The binder covers a patch on winged helix repair factor 1 made of a short stretch of helix rich in basic side chains, the strands beside it, and a loop bearing exposed hydrophobic residues. It is a helical minibinder of 65 residues. All structures and binding effects described here come from computation, and none has been measured in the laboratory.

Target sequence: MSWKRHHLIPETFGVKRRRKRGPVESDPLRGEPGSARAAVSELMQLFPRGLFEDALPPIVLRSQVYSLVPDRTVADRQLKELQEQGEIRIVQLGFDLDAHGIIFTEDYRTRVLKACDGRPYAGAVQKFLASVLPACGDLSFQQDQMTQTFGFRDSEITHLVNAGVLTVRDAGSWWLAVPGAGRFIKYFVKGRQAVLSMVRKAKYRELLLSELLGRRAPVVVRLGLTYHVHDLIGAQLVDCISTTSGTLLRLPET

Starting binder sequence: SKKEKKKMIKLLYEIFLNASDEDLDFLLNLITSLRSPNPPPFEIAKEKYKEIIEYFEEKIKEENQ

Folding the sequences together gives this model.
């Protein structure tokens, strides 16, 4: 529940301490302070569950993790460890080849099971969640792997694609996908552009974080200003500068 | 060609950003498939993509009336 302070990425980026009994005790479920695990847990709280009527698992972007764990090598190593341990799934979001979503495995399973209930593809989805997801942490799957290792028929693979659990990568391979992610992607792309525009239109192309968060969010910013600020910082679309008046967001010179 | 493919991805993406919520997953999956490093032969499939683009352009236009 707690978030570590970094010199150039202050805790004012909306990573708030959860209410805890007792001061300063580490929460065993949050991981080490300053770790990718702690960052993912904190960032999951920013996801607007109600906006999607609980149809989507909470999604954290890899870029947002970098806003809290600025050493990218450390962040990527720790995320890979969580993936290999089966705690998270990393998915290709599709709107950018380098854009990856992070989802807790339990949330993915829960939401995908709920979404397929009563559907003709439910059997294929249940089989995938029971046999493939626990055995393989990869972002993609091959034809031989699906048919020979996991015993899927072509019709069952088609059901997984129709369910939105898989998307075509190329001939004979698929990406792991999130059913219903299209709404998230559209809202994210539009919101990112809008928040960037708020900084671009400011005097000298810079804006105090407190001023940004104090404004009424444009209607297009469906995911919330804080959600996008973490993404902008971690994706290096804005610089984050400590000043006597607080944290300043500024567009990079190029 | 790769040039034509890049133009088609950009057009589909603009359609995606203006499409209704019910069509977003289909369009996202189509864009993802088209960005694949080894897609089905683009020259065979590109006429289908053009038909899909025309369909959604008309649907969006009607929804904005």
């Amino acid at each position: 529940m707690s978030w570590k302070r970094h010199h150039l990425i202050p805790e004012t980026f909306g990573v708030k301490r959860r209410r805890k009994r007792g001061p300063v005790e580490s929460d065993p479920l949050r991981g080490e302070p300053g770790s990718a695990r702690a960052a993912v847990s904190e960032l999951m709280q920013l996801f607007p569950r109600g906006l999607f009527e609980d149809a989507l698992p909470p999604i954290v972007l890899r870029s947002q993790v970098y806003s809290l764990v600025p050493d990218r090598t450390v962040a990527d190593r720790q995320l890979k460890e969580l993936q290999e341990q089966g705690e998270i799934r990393i998915v290709q979001l599709g709107f950018d080849l380098d854009a990856h979503g992070i989802i807790f495995t339990e949330d993915y399973r829960t939401r995908v099971l709920k979404a397929c209930d009563g559907r003709p593809y439910a059997g294929a989805v249940q089989k995938f969640l029971a046999s493939v997801l626990p055995a393989c942490g990869d972002l993609s799957f091959q034809q031989d792997q699906m048919t020979q290792t996991f015993g899927f028929r072509d019709s069952e693979i088609t059901h997984l694609v129709n369910a939105g659990v898989l998307t075509v990568r190329d001939a004979g391979s698929w990406w792991l996908a999130v059913p219903g992610a299209g709404r998230f992607i559209k809202y994210f792309v539009k919101g990112r552009q809008a928040v960037l525009s708020m900084v671009r239109k400011a005097k000298y192309r810079e804006l105090l974080l407190s001023e940004l968060l104090g404004r009424r969010a444009p209607v297009v910013v469906r995911l919330g200003l804080t959600y996008h600020v973490h993404d902008l910082i971690g994706a290096q679309l804005v610089d984050c500068i400590s000043t006597t008046s607080g944290t300043l967001l500024r567009l990079p010179e190029t | 060609s790769k040039k034509e493919k890049k133009k088609m991805i950009k057009l589909l993406y603009e359609i995606f950003l203006n499409a209704s919520d019910e069509d977003l997953d289909f369009l996202l999956n189509l864009i993802t498939s088209l960005r694949s490093p080894n897609p089905p032969p683009f020259e065979i499939a590109k006429e289908k993509y053009k038909e899909i683009i025309e369909y959604f352009e008309e649907k969006i236009k009607e929804e904005n009336q």

Residues numbered up to 65 are the binder's, and all higher numbers here are the target's. The binder's first helix lies against Phe95 and the target helix around Lys186. Its second runs from Arg183, past the backbone of Gly180 to Gly182, to the strand carrying Thr167 to Arg169. Each variant is built on the running best and compared with it, beginning with the starting design.

Ala19Gln with Asp25Ser ranks far lower. In the starting design, Ala19, in the loop between the first two helices, hydrogen bonds through its backbone to the target's Lys186. Asp25 hydrogen bonds to the backbone of Gly180, Ala181 and Gly182, at the start of the target helix. A carboxylate suits the free amide groups at such a helix end, and the shorter, neutral serine may be a poor replacement. The variant has no reliably modelled placement, however, so its contacts are unknown.

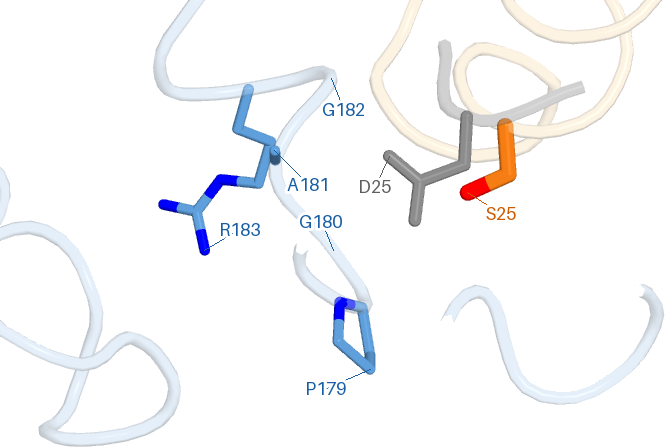
Asp25Ser beside target residues Pro179 to Arg183, with the old side chain in gray, the new one in orange and the target in blue. Each close-up shows one of several predicted models, with close polar atoms joined by dashes; the discussion ignores those that don't recur across predictions.

Thr32Asp, in the second helix, is predicted to be harmless but brings no gain. The threonine only grazes the target's Gly94, Val168 and Trp175, while the aspartate hydrogen bonds to Thr167. Elsewhere, Asp21 gains a bond to Tyr187, but those from Asp25 to Ala181 and from Ser36 to Arg169 disappear. The changes may cancel, and Thr32 stays.

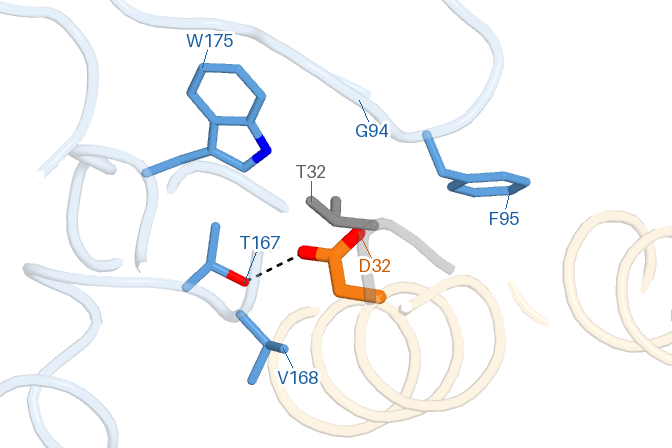
Thr32Asp among the target's Gly94, Phe95, Thr167, Val168 and Trp175.

Tyr13Met is favored by the calculation and becomes the running best. The tyrosine, in the first helix, touches both Phe95 and Val189, whereas methionine touches only Phe95. In the second helix, Thr32 now rests against Gly94 and Arg35 hydrogen bonds to that glycine's backbone. A slimmer, flexible hydrophobic side chain may let the binder settle closer to this target loop.

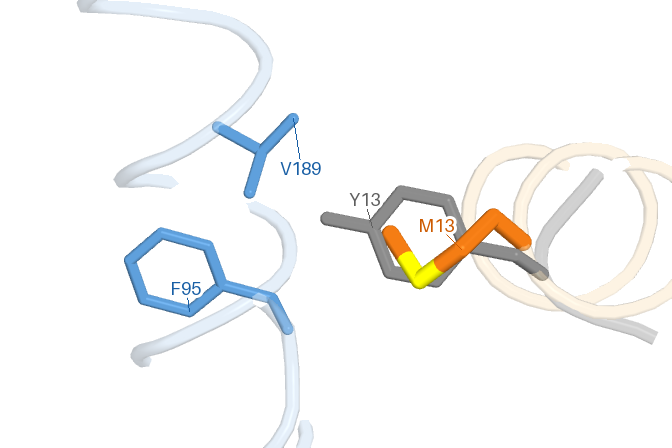
Tyr13Met with the target's Phe95 and Val189.

Phe16Val with Asn18Asp is strongly disfavored by the calculation. Phe16, in the first helix, lies across Gly182, Ile185 and Lys186 of the target helix, while Asn18 only brushes Lys186. The glycine leaves room for a large ring, which valine probably cannot fill. No dependable complex emerges to check this, and the two substitutions are not separated.

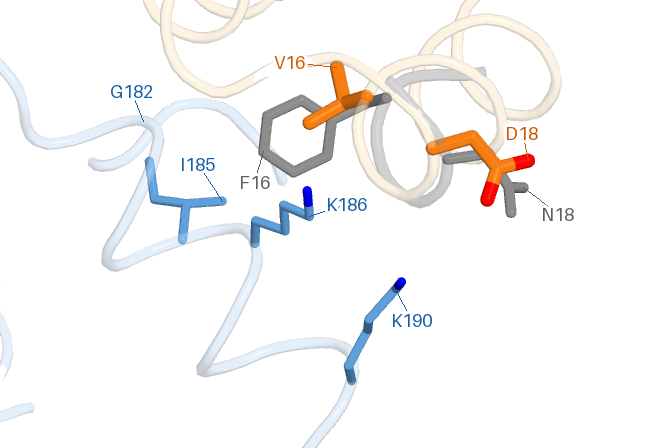
Phe16Val and Asn18Asp near the target's Gly182, Ile185, Lys186 and Lys190.

Leu24Ala, Ser33Thr and Pro41Thr together rank higher, and all three are carried forward. In the second helix, Ala24 keeps the leucine's contacts with Gly182 and Arg183 but no longer reaches Lys186. Nearby Asp21 moves its salt bridge from Arg183 to Lys186 and hydrogen bonds to Tyr187, perhaps using the space released. Thr33 rests on Val168 and bonds to its backbone, where serine made only slight contact. In the third helix, Thr41 bonds to Asp170, whereas proline had no lasting contact. Any of these could outweigh the losses, which include the bond from Asp25 to Gly180.

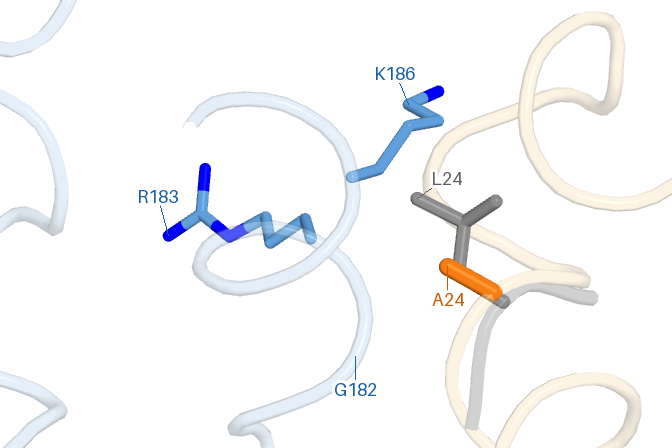
Leu24Ala facing the target's Gly182, Arg183 and Lys186.

The combination of Ala19Gly, Ser36Ala and Tyr55Phe ranks lower. Gly19 retains the backbone bond to Lys186, and position 55 stays off the interface. Ala36, at the end of the second helix, lacks the hydroxyl that bonded to the backbone of Arg169. Leu17 also loses side-chain contact with Lys186 and Lys190, although Pro37 and Asn38 gain contact with Asp170. The missing hydroxyl or a looser loop at Gly19 could contribute.

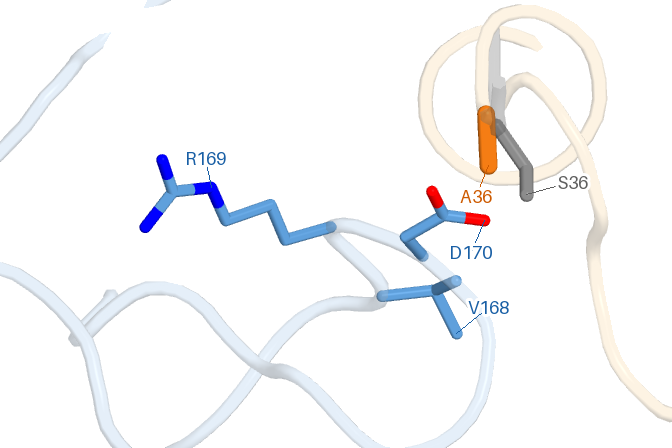
Ser36Ala near the target's Val168, Arg169 and Asp170, with the old binder overlaid on the new pose.

Leu17Phe, Ala24Val and Ser36Gly are predicted to be very harmful as a set. Leu17, in the first helix, touches Lys186, Val189 and Lys190 and makes a backbone bond to Lys190. Phenylalanine gives up Lys190 and reaches Phe95, which Phe16, Leu28 and Ile31 now also touch. Val24 regains contact with Lys186, while Gly36 loses the bond to Arg169. The binder may have shifted to a poorer fit despite the added hydrophobic contact, and valine and glycine both tend to weaken helices.

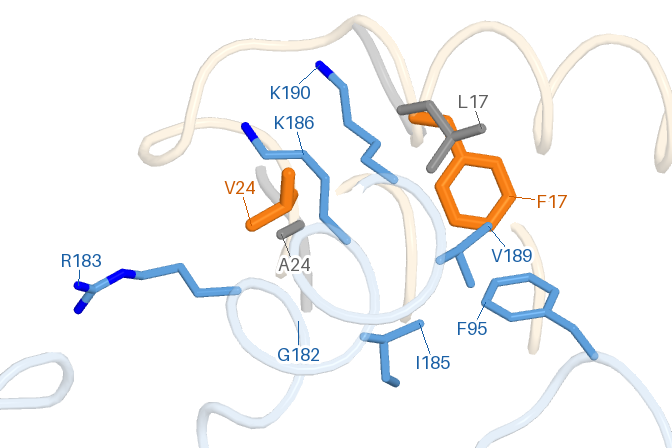
Leu17Phe and Ala24Val with the target's Phe95 and the helix spanning Gly182 to Lys190.

Thr33Asp on its own is disfavored by the calculation. Threonine offers a hydroxyl to the backbone of the target's Val168 and also nestles against that residue. Aspartate hardly reaches it, and Leu28 loses contact with Gly94. A carboxylate is probably ill suited to a spot presenting a hydrophobic side chain and a strand edge.

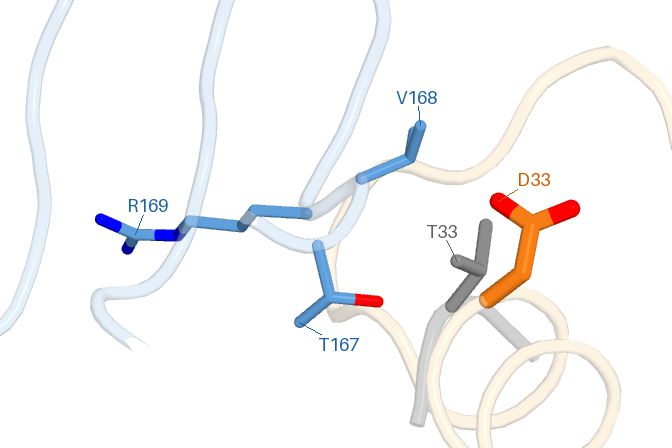
Thr33Asp beside the target's Thr167, Val168 and Arg169.

Lys7Glu with Leu12Phe leaves the ranking about unchanged and is not kept. Both positions are in the first helix, and neither makes lasting contact with the target before or after. Ser36 gains a hydrogen bond to Asp170, with no evident benefit.

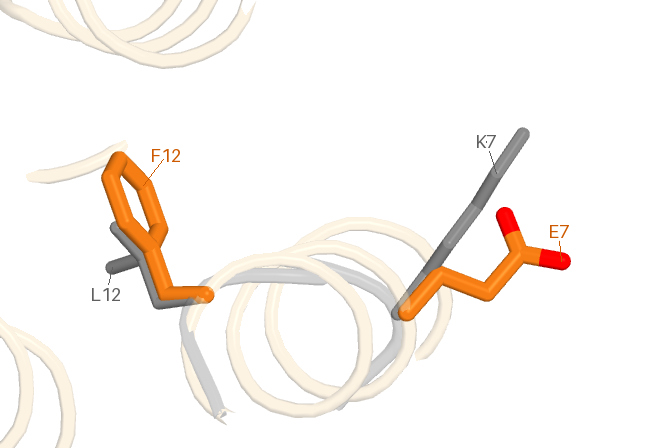
Lys7Glu and Leu12Phe, with no target residue near enough to be drawn.

Asn18Glu with Pro37Ala is predicted to be helpful, and the pair enters the running best. Position 18 has no stable contact in either form, and Ala37, in the loop after the second helix, only skims Arg169 and Asp170. The gains lie on either side of it: Ser36 now touches and hydrogen bonds to Trp175, and the backbone of Asn38 bonds to Asp170. Removing proline may let the loop adjust, though a glutamate near the basic target helix could also help.

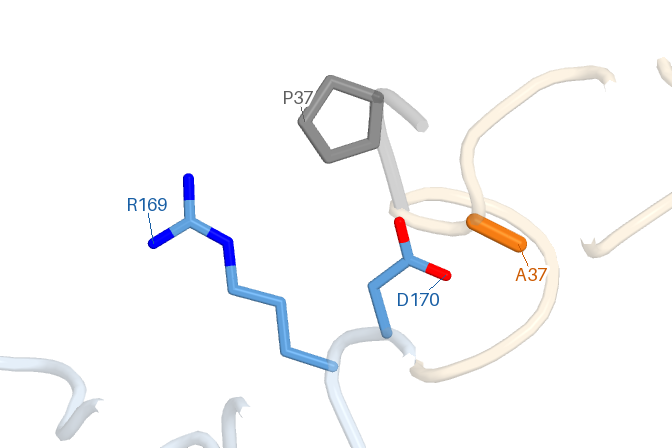
Pro37Ala near the target's Arg169 and Asp170, with the old binder overlaid on the new pose.

Asp25His, Asn29Phe and Ala37Leu together rank far lower. His25 still touches Gly180 but loses the backbone bonds to Ala181 and Gly182. Phe29, midway along the second helix, lies on Thr167 and Val168 without the asparagine's hydrogen bond to Thr167, and Leu37 leans on Asp170. Phe16 and Leu17 each lose a contact with the target helix. Extra bulk seems a poor exchange for these polar bonds.

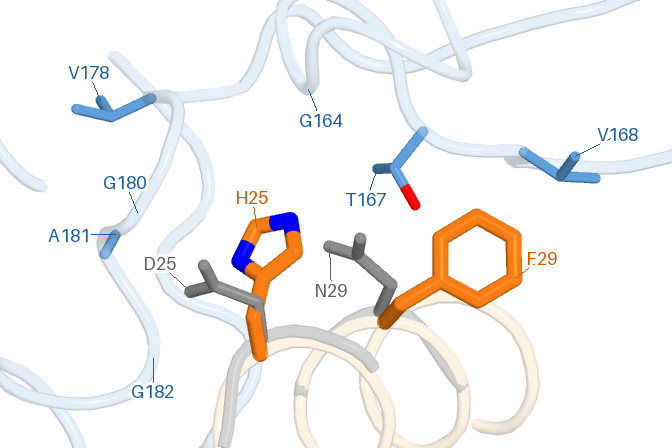
Asp25His and Asn29Phe with the target's Thr167, Val168 and Gly180 to Gly182.

The calculation disfavors Ala19Asp with Asp21Glu and Arg35His. Asp19 keeps the backbone bond to Lys186. The longer Glu21 still bonds to Tyr187 but forms its salt bridge with Arg183 instead of Lys186. Arg35, late in the second helix, bonds to the backbone of Gly94 and Phe95 and stretches along Phe95, Asp96 and Leu97, whereas histidine touches only Leu97. Losing that hold on the target loop is a plausible cost, though the other substitutions may share in it.

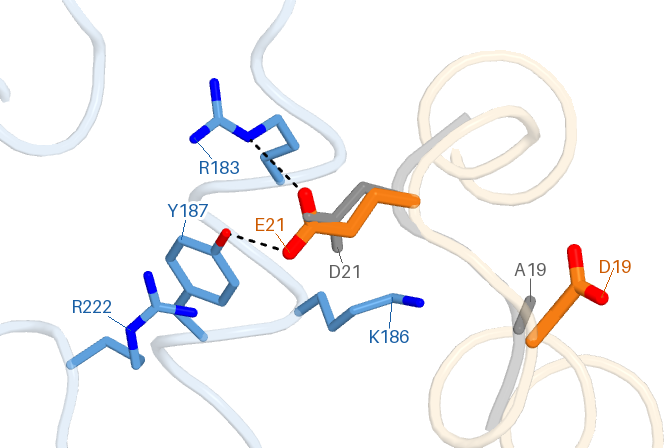
Asp21Glu and Ala19Asp near the target's Arg183, Lys186, Tyr187 and Arg222.

Phe16Leu with Asn29Tyr is predicted to be harmful. Leucine keeps only Lys186 of the ring's partners, leaving Gly182 and Ile185. Tyr29 abandons Thr167 and just brushes Val161, while Arg35 and Asn38 also lose some contact. The result fits a need for the aromatic ring at 16, a compact polar group at 29, or both.

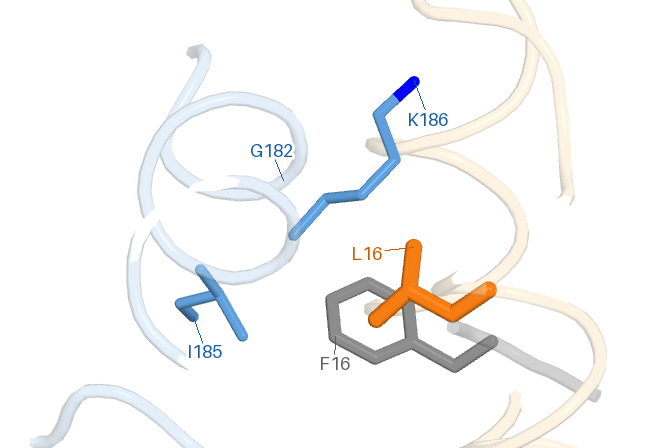
Phe16Leu against the target's Gly182, Ile185 and Lys186.

Ala24Tyr, Asp25Arg and Ser36Tyr are, in combination, strongly disfavored by the calculation. Tyr24 hydrogen bonds to Lys186, while Asp21 loses both that lysine and Tyr187. Arg25 leaves the start of the target helix for Asn162. Tyr36 keeps contact with Trp175 but trades Arg169 for bonds to Gln92 and the backbone of Leu97. These new bonds apparently cannot replace those of the two binder aspartates.

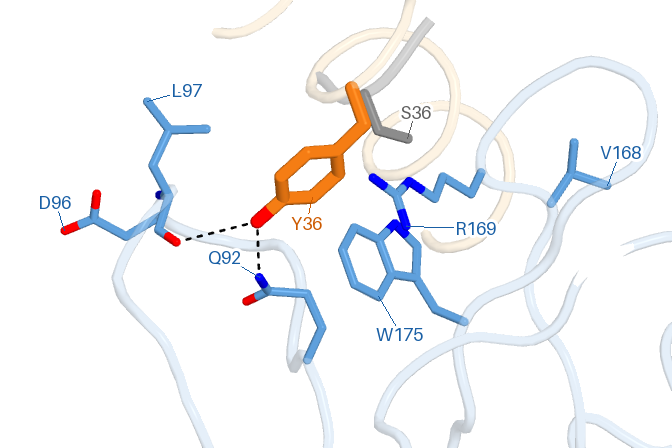
Ser36Tyr among the target's Gln92, Leu97, Arg169 and Trp175.

Leu17Glu, Ser36Trp and Thr41His together rank about level with the running best, which is retained. Glu17 loses Lys186 but preserves contact with Val189 and Lys190, including the backbone bond. Trp36 replaces the serine's hydrogen bonds with a broad face against Leu97, Arg169 and Trp175. His41 and Asn38 lose bonds to Asp170, and Asp25 loses its bond to Ala181. The tryptophan's packing may make up for these losses, so a hydroxyl at 36 does not appear essential.

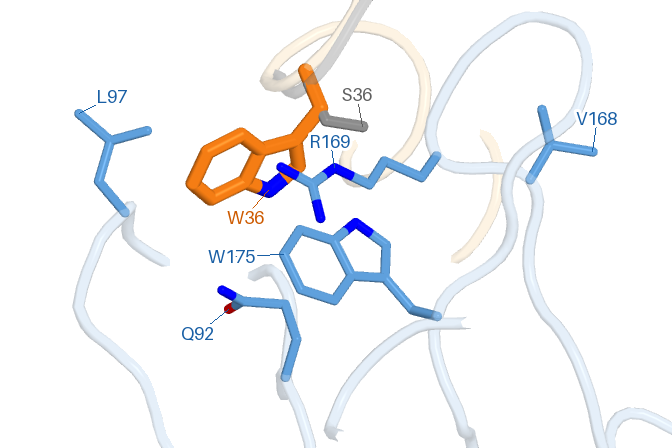
Ser36Trp among the target's Gln92, Leu97, Val168, Arg169 and Trp175.

Thr33Leu with Arg35Asn is predicted to be harmless, without improvement, and is not adopted. Leu33 rests on Val168 with no hydrogen bond, which suggests that packing there can suffice. Asn35 has less side-chain contact than arginine but, unlike histidine, keeps the bonds to the backbone of Gly94 and Phe95. Leu28 slips away from Gly94, and Asn29 and Thr32 lose packing against Thr167, at no apparent cost.

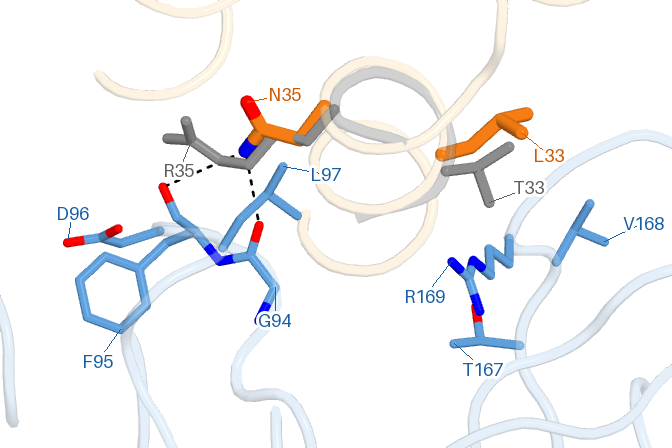
Arg35Asn and Thr33Leu with target residues Gly94 to Leu97 and Thr167 to Arg169.

The best design overall carries Tyr13Met, Asn18Glu, Leu24Ala, Ser33Thr, Pro37Ala and Pro41Thr. It ranks far higher than the starting design, and its interface is modelled with confidence.

Final binder sequence: SKKEKKKMIKLLMEIFLEASDEDADFLLNLITTLRSANPPTFEIAKEKYKEIIEYFEEKIKEENQ

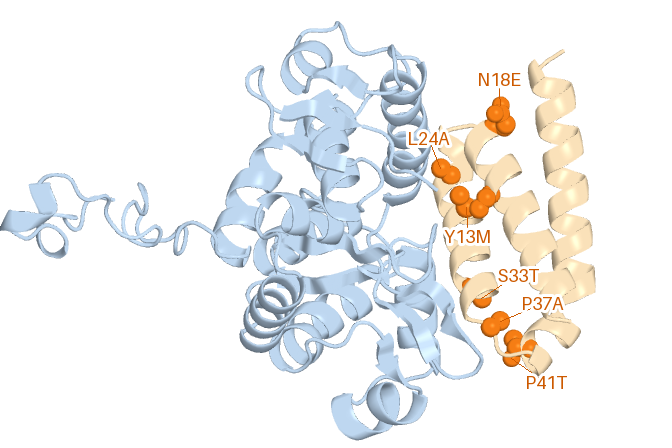
The whole final complex, with the target in pale blue, the binder in pale orange and the side chains that differ from the start as orange spheres.

Against the target helix, the predictions favor a large aromatic side chain at binder position 16, an aspartate at 25 for the exposed backbone, and an aspartate at 21 for Lys186 and Tyr187, with a small alanine at 24. Position 17 can be leucine or, in one combination, glutamate, both keeping the bond to Lys190. At the Phe95 loop, they favor methionine over tyrosine at 13 and a side chain at 35 that hydrogen bonds to the backbone. Along the strand, they favor asparagine at 29, threonine or leucine at 33, and serine or possibly tryptophan at 36, with Asn38 and Thr41 reaching Asp170.

The changes to avoid, by the same predictions, are replacing Asp25, shrinking Phe16, replacing Ala19, placing aromatic rings at 17, 24 or 29, and putting aspartate at 33. Only the preferences for methionine at 13 and against aspartate at 33 rest on single substitutions, and the others are inferred from combinations.